A binder at this site on an ArsR family transcriptional regulator faces a chemically mixed surface. Arginines and acidic residues lie close together on helices, loops and strands, with leucines and alanines among them, so a side chain that suits one residue may sit badly against its neighbour.

Target sequence: MTNRPDPPPSAATGDSGETGAVLAALADPTRRQVVALLAERGAATATSLARELPVTRQAVVQHLAVLKQAGVVRSEKSGRDVLFELEPASLTGAARWMDAVAARWDQRLATLKAMVEHDARETAG

The binder is an antibody Fv, which starts as: VH: QVQLVQSGAEVKKPGASVKVSCKASGYTFTFGEMHWVRQAPGQGLEWMGYITLFLGNTSYHQNFKDRVTMTRDTSISTAYMELSRLRSDDTAVYYCARDNGKSYVDHHMDIWGQGTTVTVSS VL: DIVMSQSPSSLSASVGDRVTITCKSSQSLLLEDESRNYLAWYQQKPGKSPKLLIYWASTRESGVPDRFSGSGSGTDFTLTISSLQPEDFATYYCQQDLDGYTFGQGTKLEIK

Modelled complex:
């Protein structure tokens, strides 16, 4: 039996529970627009976000709750306002997982390319 | 200084279109919304709609939704309102007004353009 | 649409008078989460664009003289000018921005 090398400790083997929650929260296009607005502005209230989006204020409140539950946003009280802002660590974690997956695919394509080029040199003689 | 400078007066025939521009300066253009409000001679203010300047989403009042198009060009900090199939009762002063451009918790039309007179006559 | 009704449609007053203008909405403008009424007041002088005076029913915009004050909650709102000045000759509009955007029909203030 051949020894397989251990996979590198990488984002490809990261916490699938946290990454899965982030990806599920970002599946909705309105929630992605909320994230983009928070990235542009830093912080915002649900009311100000709702003015930017083609959805009701109630829908924005629900979207923020989903994002908060997934750890994508956090909230802080400031006077009478509730301000939402991004939690960038969760986004960074999901991005690292996606990068790690893509990197393994690139490695597989490089192996396949080497095999095709070796075969071509052999047939050419 | 924050200001909104609109394009000059226009005279149009019924059935034509008009496109009014509103150039912003002195603040971050992509913050907030640009509203368009018109005022017929001797009449009150009539809200037409807005465009969100970062995402480009539009919201039009039902009276205009079939004839109005609002756009923006962020590279030159300019918003546009185009009204098609003009009628004589579209004769009015058309204003742009920024909202939410100063603070993400302030929701007010705090800065207005000087107005653009559009006259529709045969 | 939330309908906005202003009263009176016009009035005449003398310099130094206390003037009140009322605005009623067809629905409450109070957003309870923020404890704010989404009601603004604008002044428009002849030939000029509107100028924001008051927002959130009672908050005076920067640079607006303190003789202008707003009050009210829910559906009933008032703009008060405590001592009328000659430069206050104008038309005044209320406007809701809780759900859509609706202006009142205006109140023309003439100085005797």
């Amino acid at each position: 039996m051949t020894n397989r090398p251990d996979p590198p400790p990488s984002a490809a083997t990261g916490d699938s529970g946290e990454t899965g929650a982030v990806l599920a929260a970002l599946a909705d296009p309105t929630r992605r627009q909320v994230v983009a607005l928070l990235a542009e502005r830093g912080a915002a209230t649900a009311t100000s976000l709702a003015r930017e989006l083609p959805v009701t204020r109630q829908a924005v409140v629900q979207h923020l709750a989903v994002l908060k539950q997934a750890g994508v946003v956090r909230s802080e009280k400031s006077g009478r306002d509730v301000l939402f802002e991004l939690e960038p660590a969760s986004l960074t974690g999901a991005a690292r997982w996606m990068d790690a997956v893509a990197a393994r695919w690139d490695q597989r394509l490089a192996t396949l390319k080497a095999m095709v080029e070796h075969d071509a040199r052999e047939t050419a003689g | 200084q924050v200001q909104l400078v609109q394009s000059g007066a226009e005279v149009k025939k019924p059935g034509a279109s008009v496109k009014v521009s509103c150039k912003a300066s002195g603040y971050t253009f992509t913050f907030g919304e640009m509203h368009w409000v018109r005022q017929a001679p001797g009449q009150g203010l009539e809200w037409m709609g807005y465009i969100t300047l970062f995402l480009g989403n539009t919201s039009y009042h039902q009276n205009f939704k079939d004839r109005v198009t609002m756009t923006r060009d962020t590279s030159i900090s300019t918003a546009y309102m185009e009204l098609s199939r003009l009628r004589s009762d579209d004769t009015a002063v058309y204003y742009c007004a920024r909202d939410n451009g100063k603070s993400y918790v302030d929701h007010h039309m705090d800065i207005w353009g000087q107005g653009t007179t559009v006259t529709v006559s045969s | 649409d939330i309908v906005m009704s202003q009263s009176p449609s016009s009035l005449s007053a003398s310099v130094g008078d206390r003037v009140t203008i009322t605005c009623k909405s067809s629905q409450s403008l109070l957003l309870e989460d923020e404890s704010r009424n989404y009601l603004a007041w604008y002044q428009q002088k002849p030939g000029k664009s509107p100028k924001l005076l008051i927002y959130w029913a009672s908050t005076r915009e920067s640079g607006v003289p303190d003789r202008f004050s707003g009050s009210g909650s829910g559906t009933d709102f008032t703009l008060t000018i405590s001592s009328l000045q000659p430069e206050d000759f104008a038309t005044y509009y209320c406007q809701q921005d809780l759900d859509g955007y609706t202006f009142g029909q205006g109140t023309k203030l003439e100085i005797k």

All structures and outcomes here are computed, and none comes from a measurement. Numbering is sequential along each chain. Binder residues are marked heavy or light, and unmarked residues belong to the target.

Round 1 makes heavy N57Y in CDR-H2, where the asparagine hydrogen-bonds to the backbone of target Glu52. If the binder undergoes this mutation, its complex with the target is predicted to form more readily. The tyrosine gives up that bond, forms one to Gln33, and lies against Gln33, Leu53 and Pro54. Elsewhere, heavy Phe31 reaches Arg41, while Arg51 gains packing from heavy Glu33 and a salt bridge from heavy Asp99. The ring probably covers nonpolar surface that asparagine cannot reach. The variant becomes the best design so far.

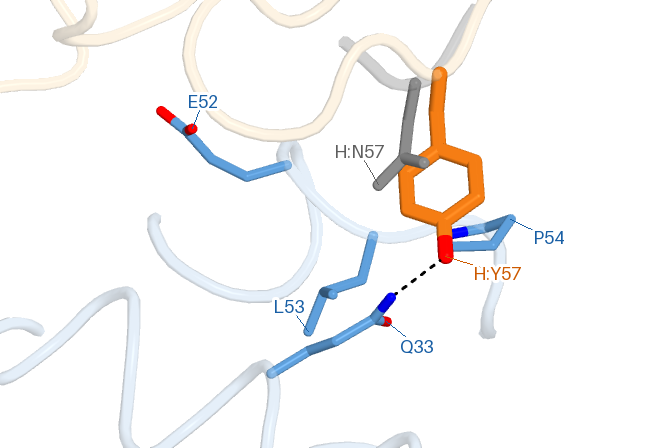
Heavy N57Y, with the old side chain in gray, the new one in orange, and target Gln33, Glu52, Leu53 and Pro54 in blue. Each close-up shows one of several predicted models, with close polar atoms joined by dashes; the text follows the consensus of the predictions, so the two can differ.

Round 2 tries heavy F54L, replacing a CDR-H2 ring that rests on Ala36, Leu37 and Glu40 of a target helix. The predicted call is weakened binding relative to the best design so far. Leucine keeps Leu37 and Glu40 but loses Ala36, which suggests that it is too small to span this face of the helix. Heavy Phe54 stays.

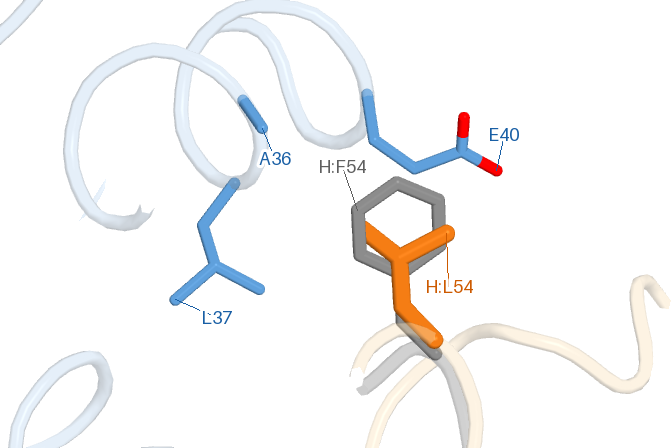
Heavy F54L beside target Ala36, Leu37 and Glu40.

Round 3 makes heavy Y57K, exchanging the tyrosine that meets Gln33, Leu53 and Pro54. Predicted engagement of the target by this variant wanes sharply. No reliable bound structure emerges, but a flexible, charged lysine is plausibly a poor substitute for a ring over leucine and proline. The tyrosine is kept.

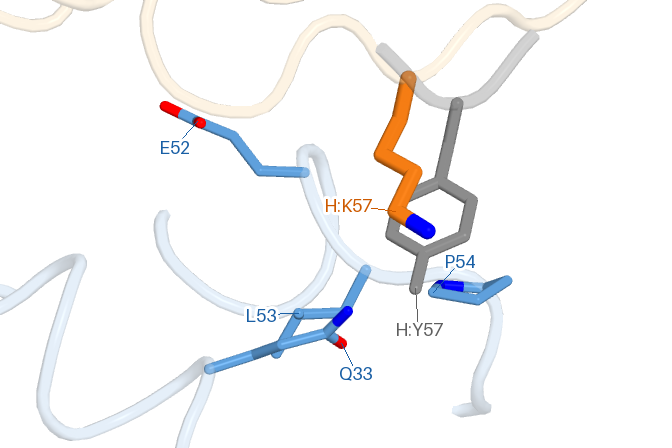
Heavy Y57K with target Gln33, Glu52, Leu53 and Pro54.

Round 4 pairs heavy F54M with light R36H. The phenylalanine covers Ala36, Leu37 and Glu40, and the CDR-L1 arginine forms a salt bridge with Asp81 while lying against the like-charged Arg80. The bottom line on this pair is much poorer predicted binding. The variant cannot be placed on the target with confidence. Loss of the ring, the salt bridge or both could be responsible, and neither mutation is carried forward.

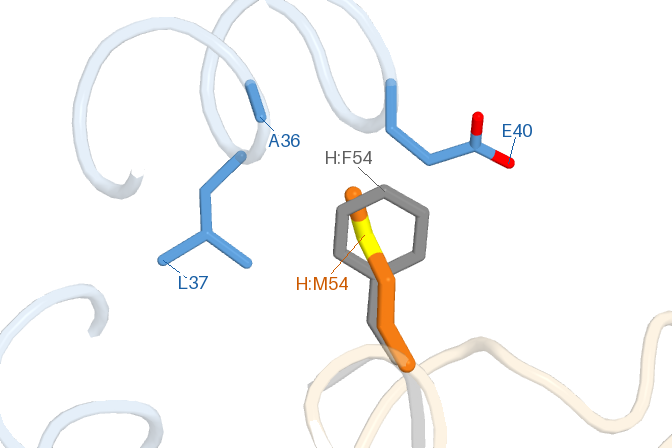
Heavy F54M near target Ala36, Leu37 and Glu40.

Round 5 combines heavy F54I, at the same helix contact, with light Y101N, which replaces a CDR-L3 tyrosine hydrogen-bonded to Arg51. With these mutations, the complex is expected to form less readily. Isoleucine misses Ala36 just as leucine does, the asparagine finds no lasting partner, and heavy Glu33 comes away from Arg51. Both new side chains may be too short, though their effects cannot be separated. Both are dropped.

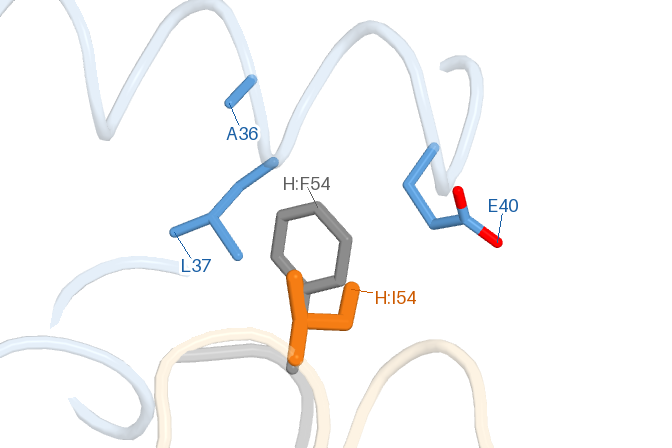
Heavy F54I alongside target Ala36, Leu37 and Glu40.

Round 6 makes heavy Y57F and light L31Q. The tyrosine hydrogen-bonds to Gln33 and covers Leu53 and Pro54, and the CDR-L1 leucine leans on target Arg57. For this pair, the computed call is weaker binding than the best design so far. Phenylalanine preserves the packing without the hydrogen bond, and glutamine still touches Arg57. The cost may come from the missing hydroxyl or from putting a polar amide where leucine packed. The pair is set aside.

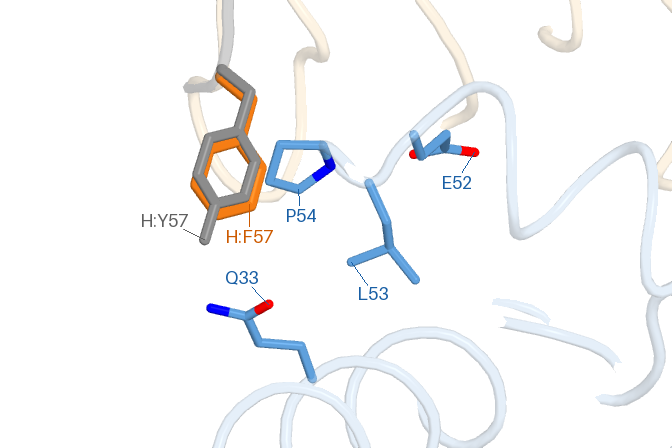
Heavy Y57F with target Gln33, Glu52, Leu53 and Pro54.

Round 7 brings together heavy Y50T and light D33R. The CDR-H2 tyrosine only grazes Arg51, whereas the CDR-L1 aspartate lies against Arg57 in a salt bridge. Modelled engagement of the target falls steeply, and the bound arrangement is too uncertain to read. A positive charge facing Arg57 is a likely cause, although the smaller residue at heavy 50 may contribute. Neither mutation is kept.

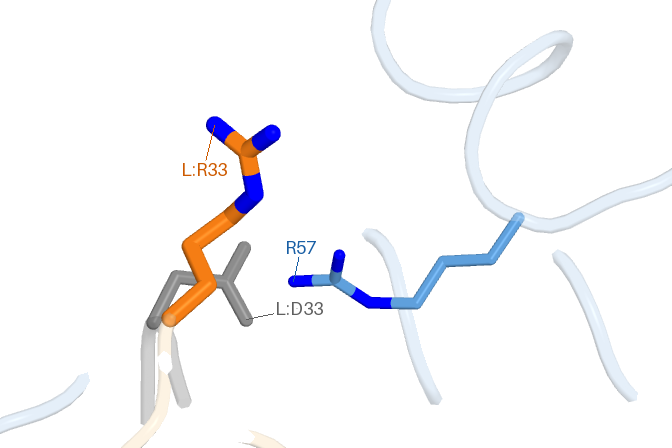
Light D33R and target Arg57, with the variant laid onto the earlier design's pose.

Round 8 tests light Y101F alone, removing the hydroxyl from the tyrosine that hydrogen-bonds to Arg51. The bottom line is that predicted binding is about the same. The phenylalanine ring packs against Arg51, so the hydrogen bond seems dispensable while a ring remains. The best design so far keeps its tyrosine.

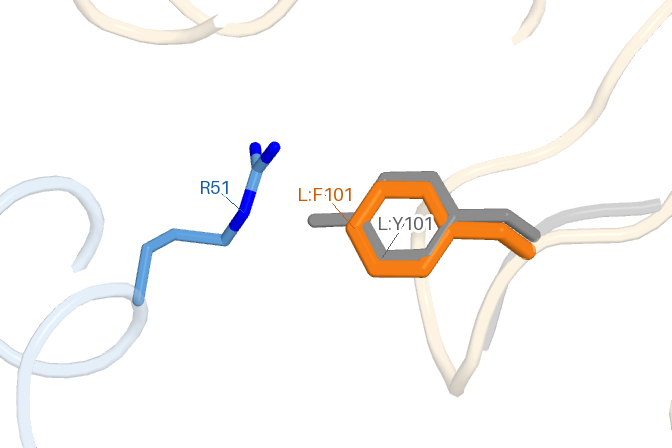
Light Y101F next to target Arg51.

Round 9 joins heavy E33D to heavy Y57F. The CDR-H1 glutamate touches Arg51 and sits near the like-charged Glu52, and the tyrosine meets Gln33, Leu53 and Pro54. If the binder takes both mutations, its complex is predicted to form about as readily. Aspartate remains near Glu52 but leaves Arg51, and phenylalanine again packs without bonding to Gln33. Heavy Tyr104 picks up Ala44, and heavy Asp99 loses its salt bridge to Arg51. Unless the aspartate compensates for it, the missing hydroxyl matters little, which would point to light L31Q as the liability in round 6. Neither mutation is adopted.

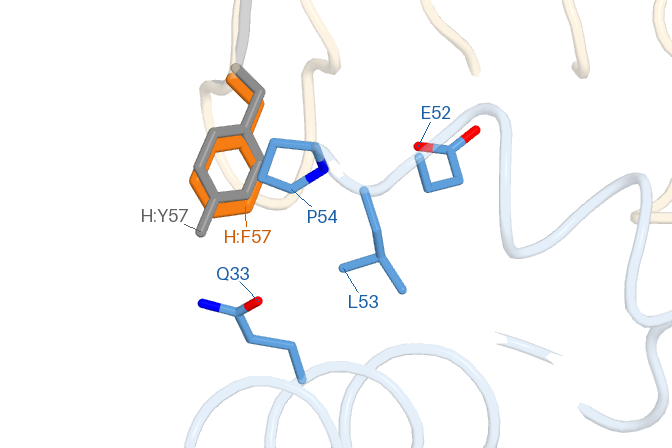
Heavy Y57F among target Gln33, Glu52, Leu53 and Pro54.

Round 10 introduces heavy E33P and heavy Y104P. The glutamate lies on Arg51 near Glu52, while the CDR-H3 tyrosine contacts Ala43 and Leu83 and shares a backbone hydrogen bond with Thr45. Engagement of the target is predicted to intensify. Yet heavy Pro33 only brushes Arg51 and Glu52, and heavy Pro104 skims Ala43, Ala44, Thr45, Ser48 and Leu83, so the new contacts do not explain the gain. Relief of repulsion from Glu52 or stiffer loops might, and neither mutation can be credited alone. Both enter the best design so far.

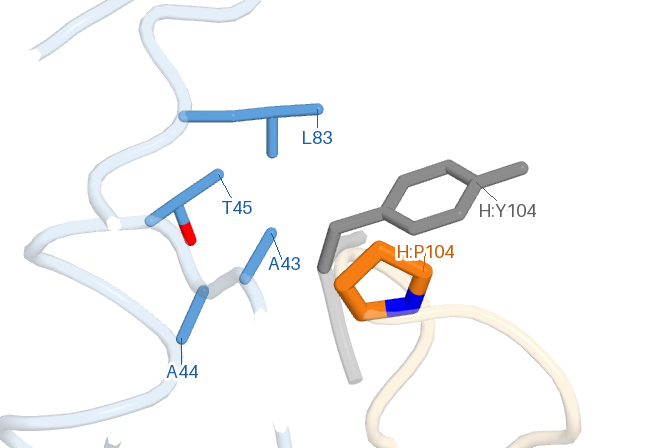
Heavy Y104P with target Ala43, Ala44, Thr45 and Leu83.

Round 11 makes heavy T52D and light D97R. The CDR-H2 threonine rests on Glu52, and the CDR-L3 aspartate holds Arg51 through packing, a salt bridge and a backbone hydrogen bond. The upshot is far poorer predicted binding, with no dependable structure for the complex. Each mutation sets a charge beside one of the same sign, so repulsion is plausible at either place. Both are discarded.

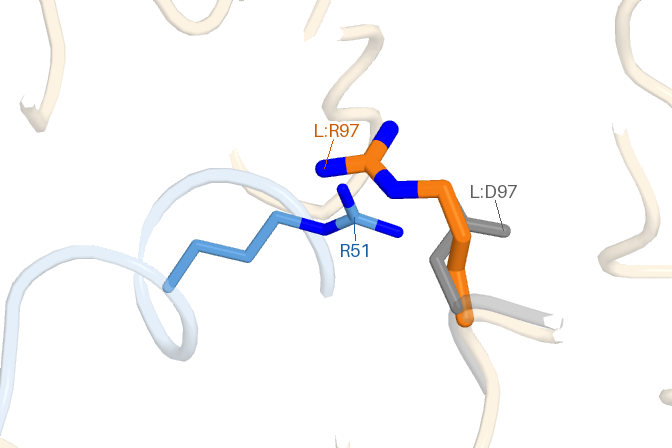
Light D97R and target Arg51, with the variant superimposed on the earlier design's pose.

Round 12 alters CDR-L1 with light R36Q and light Y38W. The arginine lies along Arg80 and pairs with Asp81, and the tyrosine touches Thr47. With these mutations, the complex is expected to form much less readily. Glutamine stays against Arg80 but offers Asp81 a hydrogen bond in place of the salt bridge. Tryptophan reaches both Thr47 and Arg51, and light Asp33 loses its packing against Arg57. The lost charge pair or crowding by the larger ring may be to blame, and the earlier residues stay.

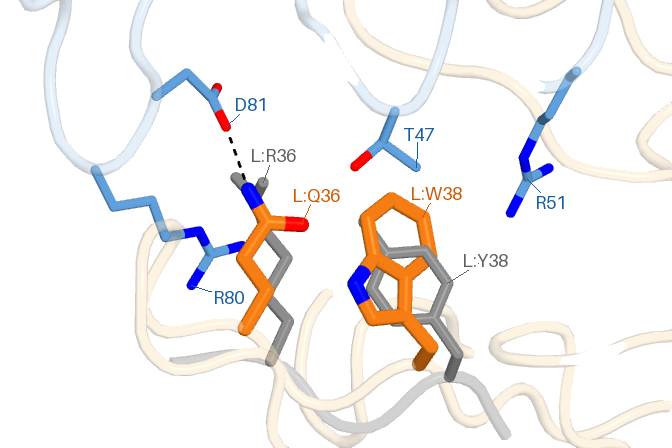
Light R36Q and light Y38W with target Thr47, Arg51, Arg80 and Asp81.

Round 13 tries heavy G32K with light E34Y. The CDR-H1 glycine hydrogen-bonds through its backbone to Glu52, and the CDR-L1 glutamate bonds to Thr47 near the like-charged Asp81. Computed engagement of the target drops greatly. With no trustworthy model of the complex, the cause is unclear: there may be no room for lysine in place of glycine, or tyrosine may fit badly by Thr47. Neither is retained.

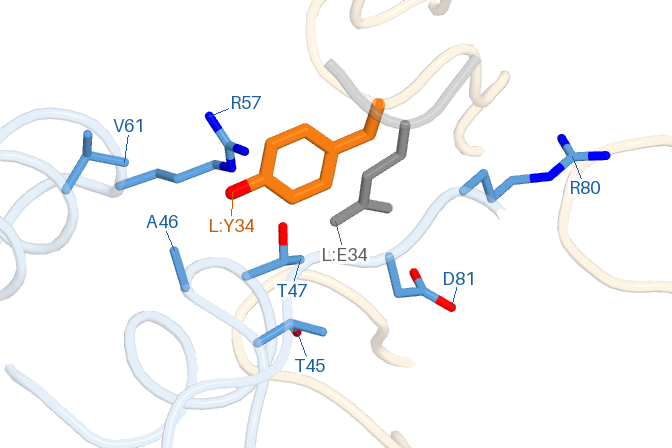
Light E34Y, laid onto the earlier design's pose, with target residues including Thr47, Arg57, Arg80 and Asp81.

Round 14 makes heavy P33L and heavy L55F. The proline is in only faint contact with Arg51 and Glu52, and the CDR-H2 leucine sits on Gln33 and Leu37. The predicted call is improved binding relative to the best design so far. Heavy Leu33 settles against Arg51, and heavy Phe55 adds Leu53 to the old contacts. Heavy Asn100 gains hydrogen bonds to Ser48 and Glu52, while heavy His107 loses a backbone bond to Arg51. Fuller nonpolar packing and the new polar contacts probably help, though each mutation's share is unknown. Both are carried forward.

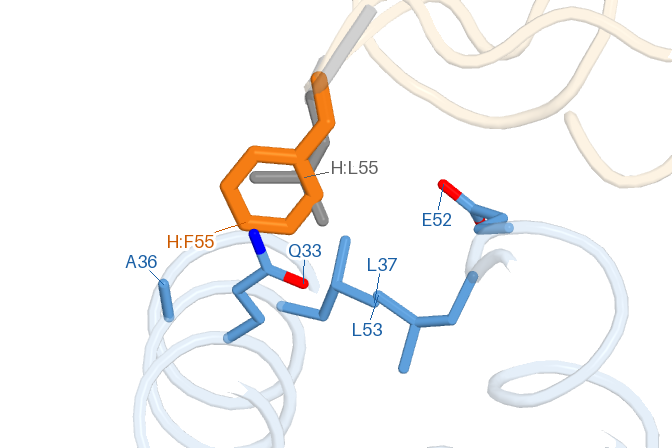
Heavy L55F with target Gln33, Ala36, Leu37, Glu52 and Leu53.

The overall best design comes from round 14 and differs from the start by heavy E33L, L55F, N57Y and Y104P. It is predicted to bind far better than the starting design, with moderate confidence in the modelled interface.

Final sequence: VH: QVQLVQSGAEVKKPGASVKVSCKASGYTFTFGLMHWVRQAPGQGLEWMGYITLFFGYTSYHQNFKDRVTMTRDTSISTAYMELSRLRSDDTAVYYCARDNGKSPVDHHMDIWGQGTTVTVSS VL: DIVMSQSPSSLSASVGDRVTITCKSSQSLLLEDESRNYLAWYQQKPGKSPKLLIYWASTRESGVPDRFSGSGSGTDFTLTISSLQPEDFATYYCQQDLDGYTFGQGTKLEIK

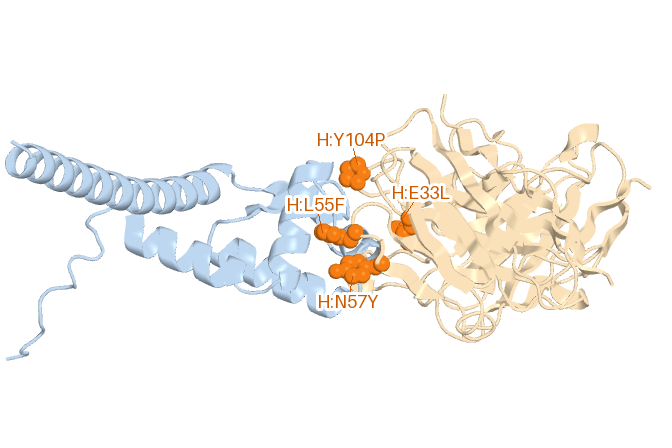
The whole final complex, with the target in pale blue, the binder in pale orange and side chains that differ from the start as orange spheres.

Against this target, the predictions favor aromatic rings at heavy 54, 55 and 57, covering Gln33, Ala36, Leu37, Leu53 and Pro54. The evidence is most direct for heavy Phe54 and heavy Tyr57, since heavy Phe55 arrives in a pair. Paired mutations also support an uncharged residue at heavy 33, beside Arg51 and Glu52, and proline at heavy 104. Light 101 takes tyrosine or phenylalanine about equally well.

On the light chain, the favored designs keep complementary charges: light Asp33 for Arg57, light Asp97 for Arg51 and light Arg36 for Asp81. The predictions argue against a nonaromatic residue at heavy 54 and lysine at heavy 57. With less certainty about individual positions, they also discourage reversing or neutralizing those light-chain charges, placing an acid at heavy 52 next to target Glu52, and adding bulk at heavy 32, light 34 or light 38.